# Tuning an antibody Fv against a DUF2283 protein

The target was a DUF2283 domain-containing protein, or possibly one domain of it. Its site spanned several strands and their loops, mixing acidic side chains with arginines and exposed hydrophobic surface.

Target: MAKEIVQEEIIEEIFKATPHLLKFPVGKMWIDYDQEADVLYISFKRPQKATDSEMLDNGILLRYIGEELVGITILEASKRSG

Starting Fv: VH: QVQLQQSDAELVKPGASVKISCKASGYIDTDYVMHWVKQKPEQGLEWIGYILPETGYTKYNEKFKGKATLTADKSSSTAYMQLNSLTSEDSAVYFCKMHGEEYWGQGTTLTVSS VL: DIVMTQSQKFMSTSLGNRVSVTCKASQNLGRGIAWFQQKPGQSPKTLIYSASSRASGVPDRFTGSGSGTDFTLTINNVQSEDLAEYFCQQFQFTPSTFGGGTKLEIK

A model of the two together, with the target as the first chain:
């Protein structure tokens, strides 16, 4: 795969993602993907120090300090389509 | 830094069950899944499955369903793997592994001998 | 299950040389492969993930290349501490599967 073709695909994908990323009301975000497990970890605060978690029916784990959302863990991440 | 400490080697008879533990110590920032891997001499490595300790959610390699049962205790930061109906084919070194820190436990040697 | 083939079980080289460990997948993986180093009596250590990305703390002399079905781990300027077994692992398809390993000897 030529360097220019890879750069174009990455840029196209980031343009698609940008408006969705901006909807999160945080100034910092850390994303960690466990490709072996197909699990995506998103942190809005590091360290998270979450005190509560809520597992949704759809395989999304929400992580909180009190009522503040500090992280999201997405099981079967590659199978999520939107 | 997270460190993974596994239980001691086990010598057991065929047909028995064993429970191997993996205790995470140190600071754990993200709720990472815990993977389990089997290594036999001369036969290499096999992925067994993972557990998400926060919820108990598990996913297994189909080959190990019924053989392995993964559990976790959040309060002690310990994951467990139970192996049932042991045969000589289960003799191996078993590792736990946590994503994010790329840390492996030291391994637990299981010997199934009559 | 995806079969990962490391056709060379043993390799021998001299200090300072370049060696290449190969891994061939039974199906197209894209870049869904990792490389591990395991020294005798130790746990495996991740060297390369996503075909070519070095894990933290891994020396520059380790490089990964390839995509699809043919993958290579290259060790430049081999050092005495590189005496180990090297495994590939795919995680594009469930279950994740490993290659049989390649033992590197240094003469």
């Amino acid at each position: 795969m030529a360097k220019e073709i890879v750069q174009e695909e990455i840029i196209e994908e980031i343009f698609k993602a940008t408006p969705h990323l901006l909807k999160f009301p945080v100034g910092k975000m850390w994303i960690d993907y466990d490709q072996e497990a197909d699990v995506l970890y998103i942190s809005f605060k590091r360290p998270q120090k979450a005190t509560d978690s809520e597992m949704l029916d759809n395989g999304i784990l929400l992580r909180y300090i009190g009522e503040e959302l500090v992280g999201i863990t997405i099981l079967e991440a590659s199978k999520r389509s939107g | 830094q997270v460190q993974l400490q596994q239980s001691d080697a086990e010598l057991v008879k065929p047909g028995a069950s064993v429970k191997i533990s993996c205790k995470a110590s140190g600071y754990i920032d993200t709720d990472y899944v815990m993977h389990w891997v089997k290594q036999k001499p001369e036969q290499g490595l096999e992925w067994i499955g993972y557990i998400l300790p926060e919820t108990g959610y598990t996913k297994y390699n189909e080959k190990f369903k019924g053989k392995a049962t993964l559990t976790a205790d959040k309060s002690s930061s310990t994951a467990y793997m139970q192996l049932n109906s042991l045969t000589s084919e289960d003799s191996a070194v078993y590792f736990c592994k946590m994503h994010g820190e790329e840390y492996w436990g030291q391994g637990t040697t299981l010997t199934v001998s009559s | 299950d995806i079969v990962m083939t490391q056709s060379q079980k043993f390799m021998s080289t001299s200090l300072g040389n370049r060696v290449s460990v190969t891994c061939k997948a039974s199906q197209n993986l894209g870049r869904g492969i990792a490389w591990f180093q395991q020294k005798p009596g130790q746990s495996p250590k991740t060297l390369i993930y996503s075909a070519s990305s070095r894990a933290s703390g891994v020396p520059d002399r380790f490089t990964g290349s390839g995509s699809g079905t043919d993958f290579t781990l290259t060790i430049n300027n081999v050092q005495s501490e590189d005496l180990a077994e090297y495994f590939c692992q795919q995680f594009q398809f469930t279950p994740s599967t490993f290659g049989g390993g390649t033992k590197l000897e240094i003469k």

Every structure and effect on binding here was computed, not measured. Numbering is sequential along each chain and follows no antibody scheme. Each trial applied two swaps to the best design so far.

## Heavy CDR-H2 and CDR-H3

Trial 1, heavy K59H/G100I, was predicted to bind tighter than the start. Heavy K59 had formed a salt bridge with target E76 while sitting near target K79, and heavy G100 had grazed target D32. Neither replacement held a steady contact, but heavy D29 and T30 gained hydrogen bonds to target Q48. Relief of lysine repulsion or a shifted pose may have helped, though neither swap was tested alone. Both were carried forward.

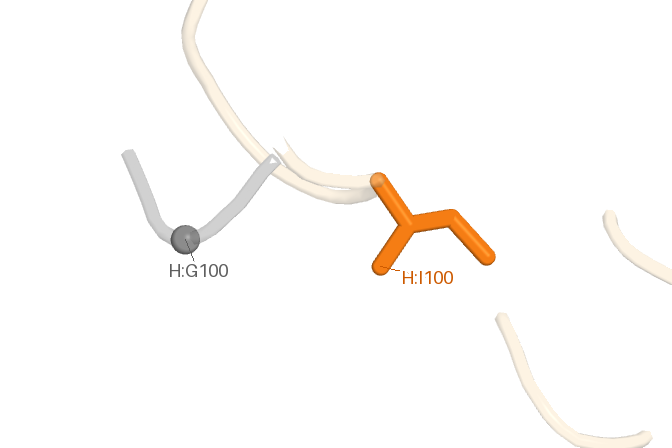
Heavy G100I, with the old binder laid onto the new pose, the old residue gray, the new one orange, and no target residue (blue in other close-ups) near enough to draw. These views use one predicted model apiece and draw its polar contacts as dashes; the text counts only contacts that most of the models share.

## Around target Y41 and the Q35–A37 loop

Trial 2, heavy D31E/light F91V, was probably indistinguishable from the best design so far in modelled binding. Either acid at heavy 31 only brushed target Y41 and R63. In CDR-L3, valine rested against target Q35 and E36 as phenylalanine had, suggesting that the ring was dispensable. Light Q92 gained a hydrogen bond to target Q35, but neither swap was kept.

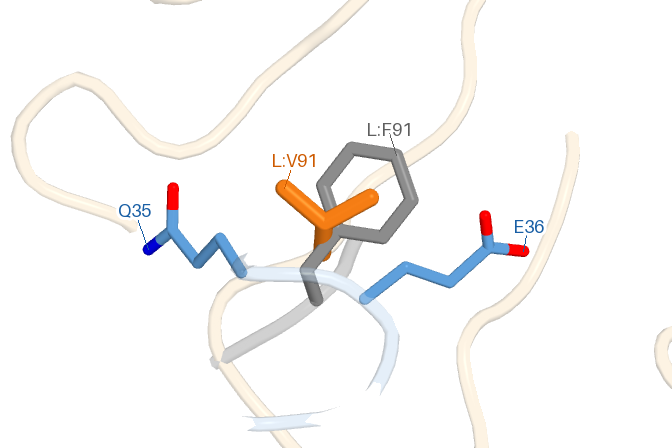
Light F91V beside target Q35 and E36.

Following heavy Y32N/K97N in trial 3, the target was expected to be bound far worse. Heavy Y32 had hydrogen-bonded to target D32 and lain against target Y41, while heavy K97 had paired with target E36. The variant could not be placed reliably, so its contacts were unknown. Short, neutral asparagine presumably replaced neither the ring nor the charge.

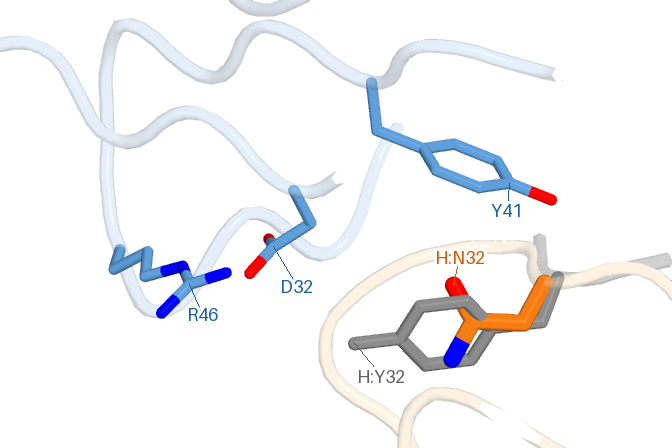
Heavy Y32N with target D32, Y41 and R46.

The heavy Y50R/T55S variant, trial 4, was dropped for much weaker predicted binding. In CDR-H2, Y50 had covered target A37, and T55 had touched target M55 and L61. No trustworthy pose emerged. Arginine may have suited the nonpolar contact poorly, and serine lacked the methyl group that threonine could offer its hydrophobic neighbours.

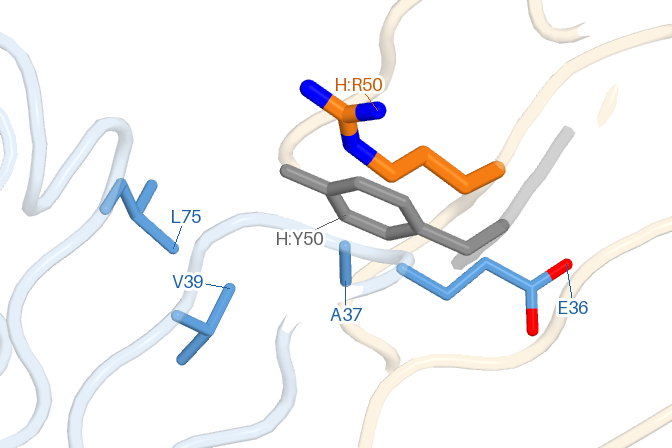
Heavy Y50R with target E36, A37, V39 and L75.

Trial 5, heavy Y32S/Y57R, was computed to bind far more loosely. Heavy S32 lost the hydrogen bond to target D32 and scarcely reached target Y41, while heavy R57 still lay against target L75. Heavy D31 gained a salt bridge to target R63, but both hydrogen bonds to target Q48 disappeared. Serine looked too short for its job, although the arginine may also have cost something.

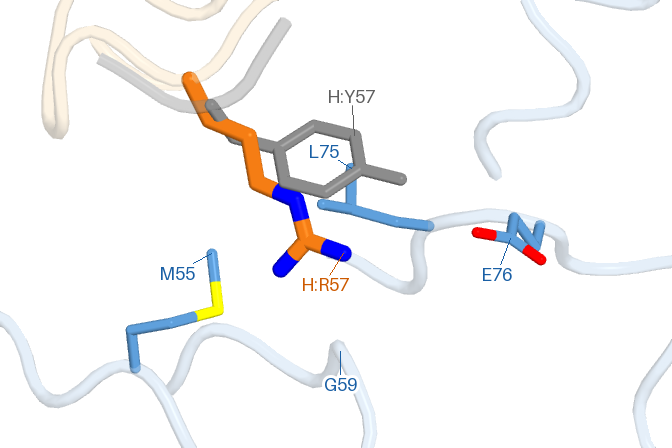
Heavy Y57R among target M55, G59, L75 and E76.

## Along target D32 to E36

With heavy I28T/H99F, trial 6 was flagged as probably looser in the model. Heavy I28 had only skimmed target P47, and threonine made no lasting contact. In CDR-H3, phenylalanine spread across target D32, Y33 and D34 but gave up histidine's hydrogen bond to D32. On this acidic stretch, extra nonpolar contact seemed a poor trade for a polar partner.

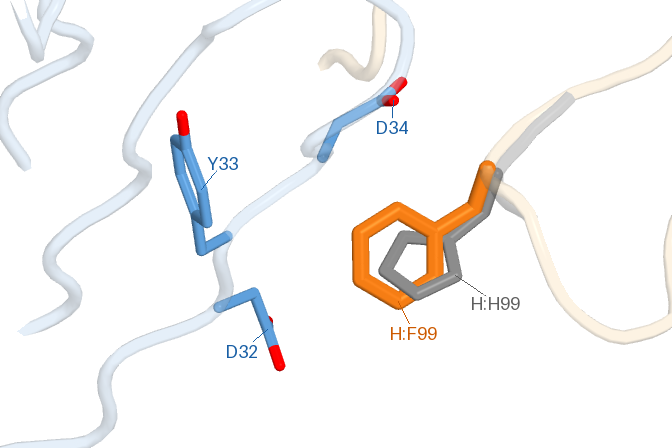
Heavy H99F alongside target D32, Y33 and D34.

After heavy Y32E/H35Y in trial 7, predicted binding was far worse. Heavy H35 had hydrogen-bonded to target D34 and nestled against target E36 and A37, where tyrosine may have been too bulky. Glutamate at heavy 32 removed the ring beside target Y41 and could have repelled target D32. Both explanations remained guesses, since the pose was uncertain.

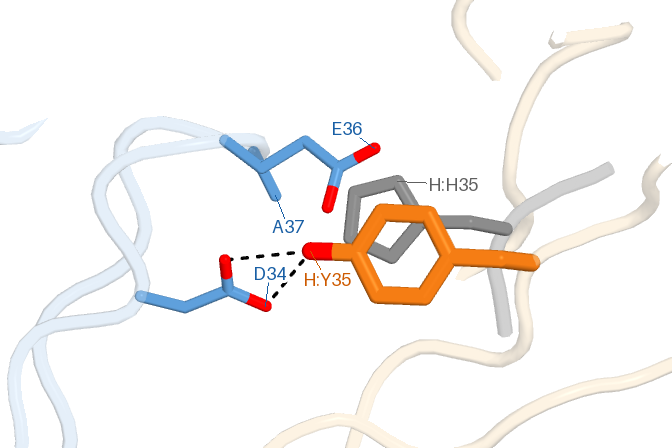
Heavy H35Y with target D34, E36 and A37.

The heavy Y57R/light S96R variant, trial 8, was discarded as a far weaker predicted binder. Light S96 had hardly reached target E36, whereas arginine hydrogen-bonded to the backbone of target Q35 and E36. Heavy R57 stayed on target L75, and light F91 lost contact with target E36. These contacts did not explain so large a loss, though heavy Y57R had now appeared in two poor variants.

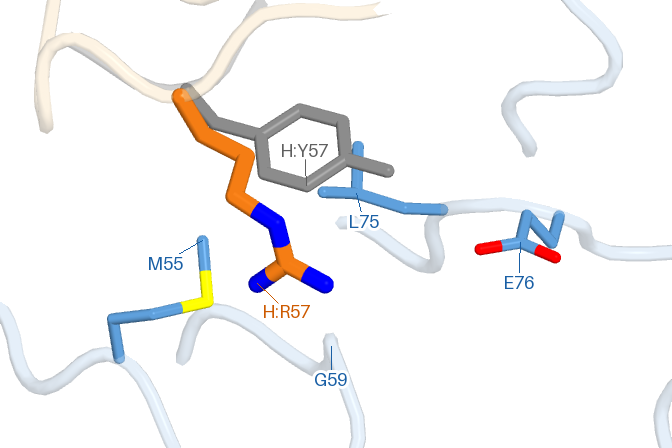
Heavy Y57R near target M55, G59, L75 and E76.

## Target R63 and Q35

Trial 9, heavy D31S/E54Q, was predicted to be looser than the best design so far. Heavy E54 had made a salt bridge to target R63 and a hydrogen bond to target S53, and glutamine kept neither. Heavy S31 no longer brushed target R63, and the bonds to target Q48 went too. Removing two negative charges near an arginine was a plausible cause.

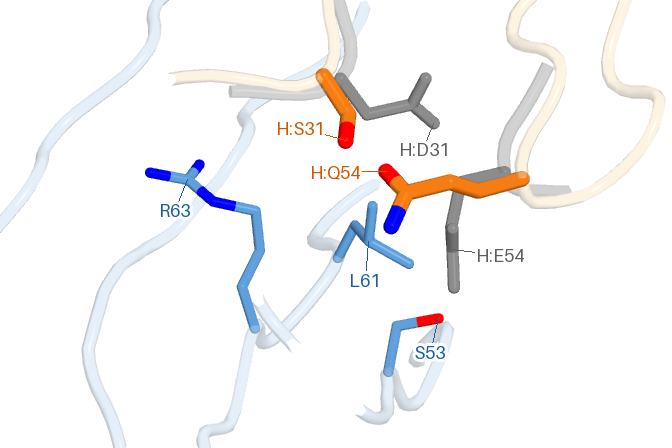
Heavy D31S/E54Q with target S53, L61 and R63.

For light G32S/F91G, trial 10, the model flagged probably weaker binding. In CDR-L1, serine turned a glancing contact with target Q35 into a hydrogen bond. Glycine at light 91, however, gave up the packing against target Q35 and E36, and heavy D29 lost its backbone bond to target Q48. Since valine had been tolerated, light 91 appeared to need some side chain, even a small one.

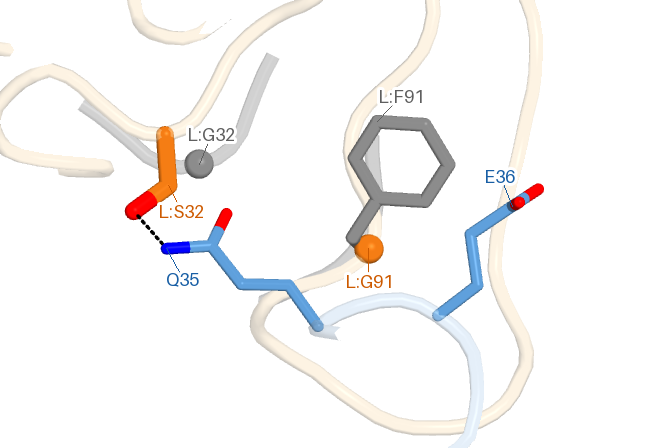
Light G32S/F91G beside target Q35 and E36.

## Heavy CDR-H1 and CDR-H2

Following heavy Y27W/L52R in trial 11, the target was expected to be held far less well. Heavy Y27 had leaned on target P47, and heavy L52 had sat at the fringe of target L61 and L75. There was no dependable pose to inspect. A charge beside those leucines may have been costly, and the larger tryptophan may have fitted badly.

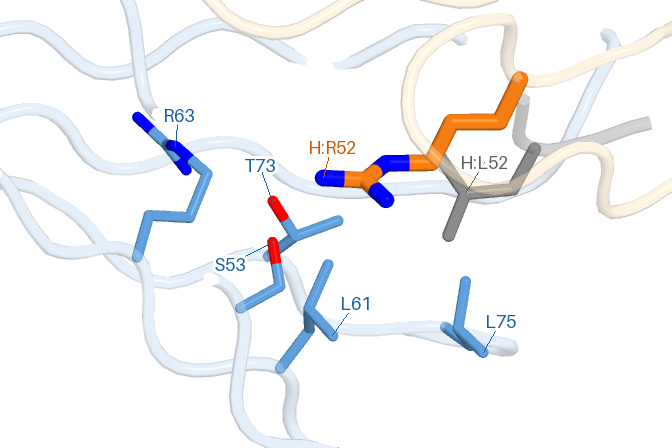
Heavy L52R with target S53, L61, R63, T73 and L75.

The heavy Y32M/Y50R variant, trial 12, was set aside with far poorer computed binding. Methionine kept contact with target Y41 but lost the hydrogen bond to target D32, while arginine remained against target A37. Heavy W47 came away from target E36, and the bonds to target Q48 vanished. Packing alone seemed insufficient at heavy 32, although heavy Y50R had also featured in trial 4's large loss.

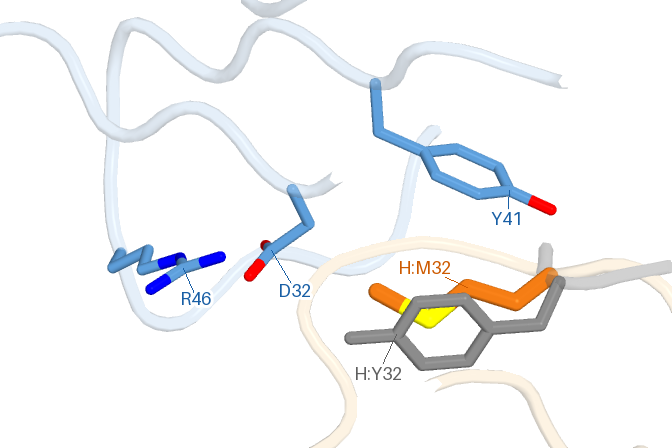
Heavy Y32M with target D32, Y41 and R46.

## Target M55 and the R46–Q48 loop

Trial 13, heavy T55I/light F91V, was predicted to bind tighter than the best design so far. Isoleucine kept threonine's contact with target M55, though not L61, offering the methionine a fully nonpolar partner. Light V91 stayed against target Q35 and E36, which gained hydrogen bonds from light Q92 and S96 respectively, perhaps because the smaller side chain made room. The neutral trial 2 pointed towards heavy T55I as the source of the gain, but heavy D31E could have masked a benefit from valine there. Both swaps were carried forward.

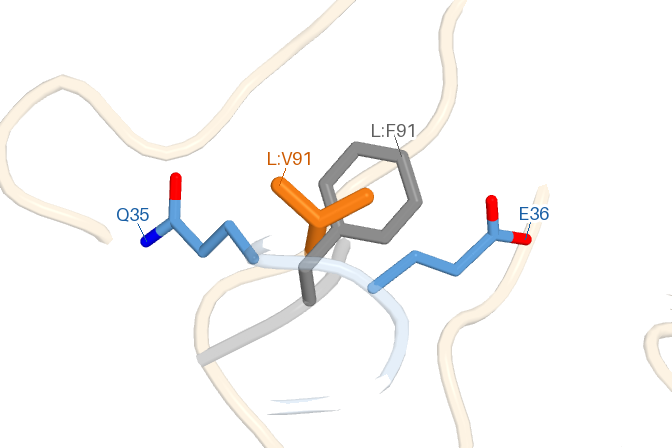
Light F91V next to target Q35 and E36.

With heavy D29Y/L52I, trial 14 was flagged as probably far looser in the model. Heavy D29 had made a salt bridge to target R46 and a backbone hydrogen bond to target Q48. Tyrosine held no stable contact, and heavy T30 also let go of target Y41 and Q48. Heavy I52 packed more closely on target L75 than leucine had, apparently too little to offset the CDR-H1 losses.

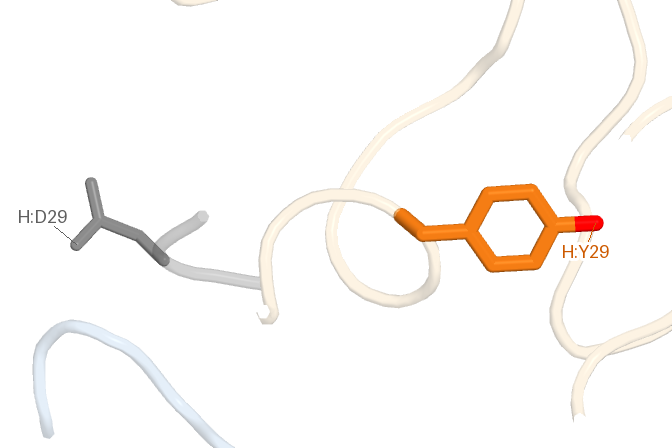
Heavy D29Y, with the old binder laid onto the new pose and no target residue close enough to draw.

## The two CDR3 loops

After heavy I100S/light V91P in trial 15, the target was expected to be bound about equally well. Heavy I100 had by now settled against target D32, Y33 and D34, contacts that serine lost. Proline preserved the packing on target Q35 and E36 and added a backbone hydrogen bond to E36, while heavy H99 shifted its hydrogen bonding from target E36 to D32 and Y33. Gains and losses may have cancelled, and neither swap was kept.

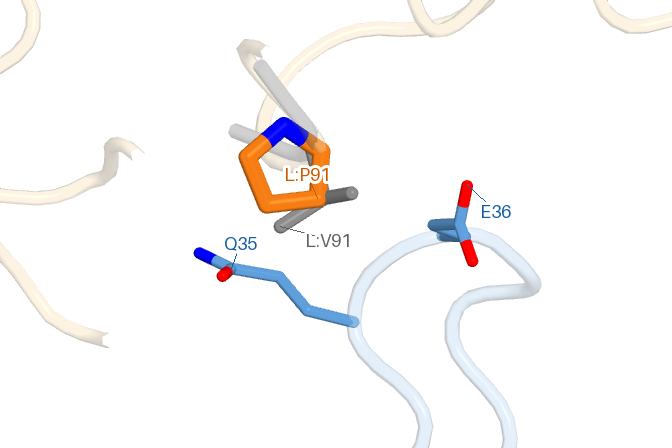
Light V91P beside target Q35 and E36.

The heavy K97R/light S96K variant, trial 16, was dropped for weaker predicted binding. Arginine retained the salt bridge to target E36, but light K96 merely touched that glutamate where serine had hydrogen-bonded to it. Heavy H99 also lost its hold on target E36. Two long cations may have crowded a site that one lysine and its polar neighbours already served.

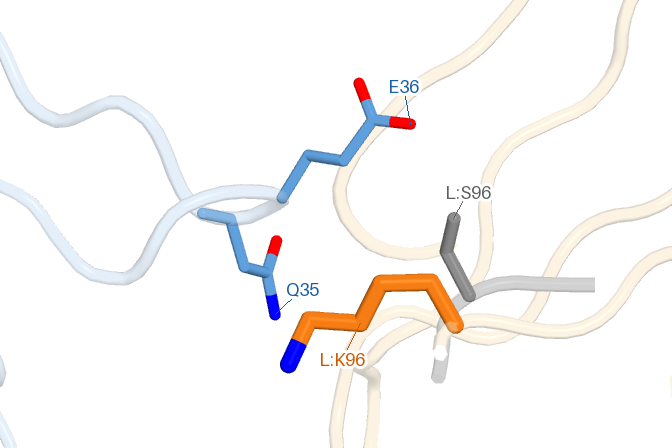
Light S96K with target Q35 and E36.

## What this target wanted from a binder

The overall best came from trial 13 and carried heavy T55I/K59H/G100I and light F91V. Its predicted binding was far better than the start's, with moderate confidence in the modelled interface.

Final Fv: VH: QVQLQQSDAELVKPGASVKISCKASGYIDTDYVMHWVKQKPEQGLEWIGYILPEIGYTHYNEKFKGKATLTADKSSSTAYMQLNSLTSEDSAVYFCKMHIEEYWGQGTTLTVSS VL: DIVMTQSQKFMSTSLGNRVSVTCKASQNLGRGIAWFQQKPGQSPKTLIYSASSRASGVPDRFTGSGSGTDFTLTINNVQSEDLAEYFCQQVQFTPSTFGGGTKLEIK

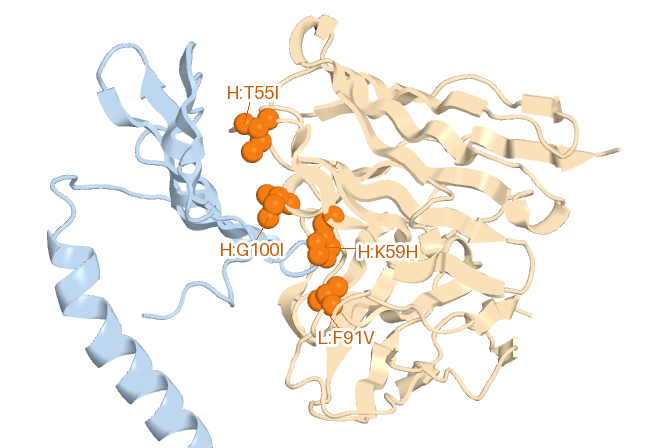
The whole final complex, with the target pale blue, the binder pale orange and the side chains changed from the start as orange spheres.

Because swaps came in pairs, preferences at single positions remained inferences. Along target D32 to E36, the predictions favored hydrogen-bonding side chains at heavy Y32, H35 and H99 and light Q89, Q92 and S96, with heavy K97 supplying the positive charge. They also favored acids opposite the target's arginines: heavy D29 for R46 and heavy E54 for R63.

For packing, they favored tyrosines at heavy 27, 50 and 57 against target P47, A37 and L75, and isoleucine at heavy 55 against target M55. Light 91 appeared to accept phenylalanine, valine or proline more readily than glycine.

The changes to avoid, on these predictions, were replacing heavy Y32, removing those acids, putting arginine on the hydrophobic contacts, adding long cations around target E36, and trading a hydrogen bond on the acidic stretch for nonpolar bulk.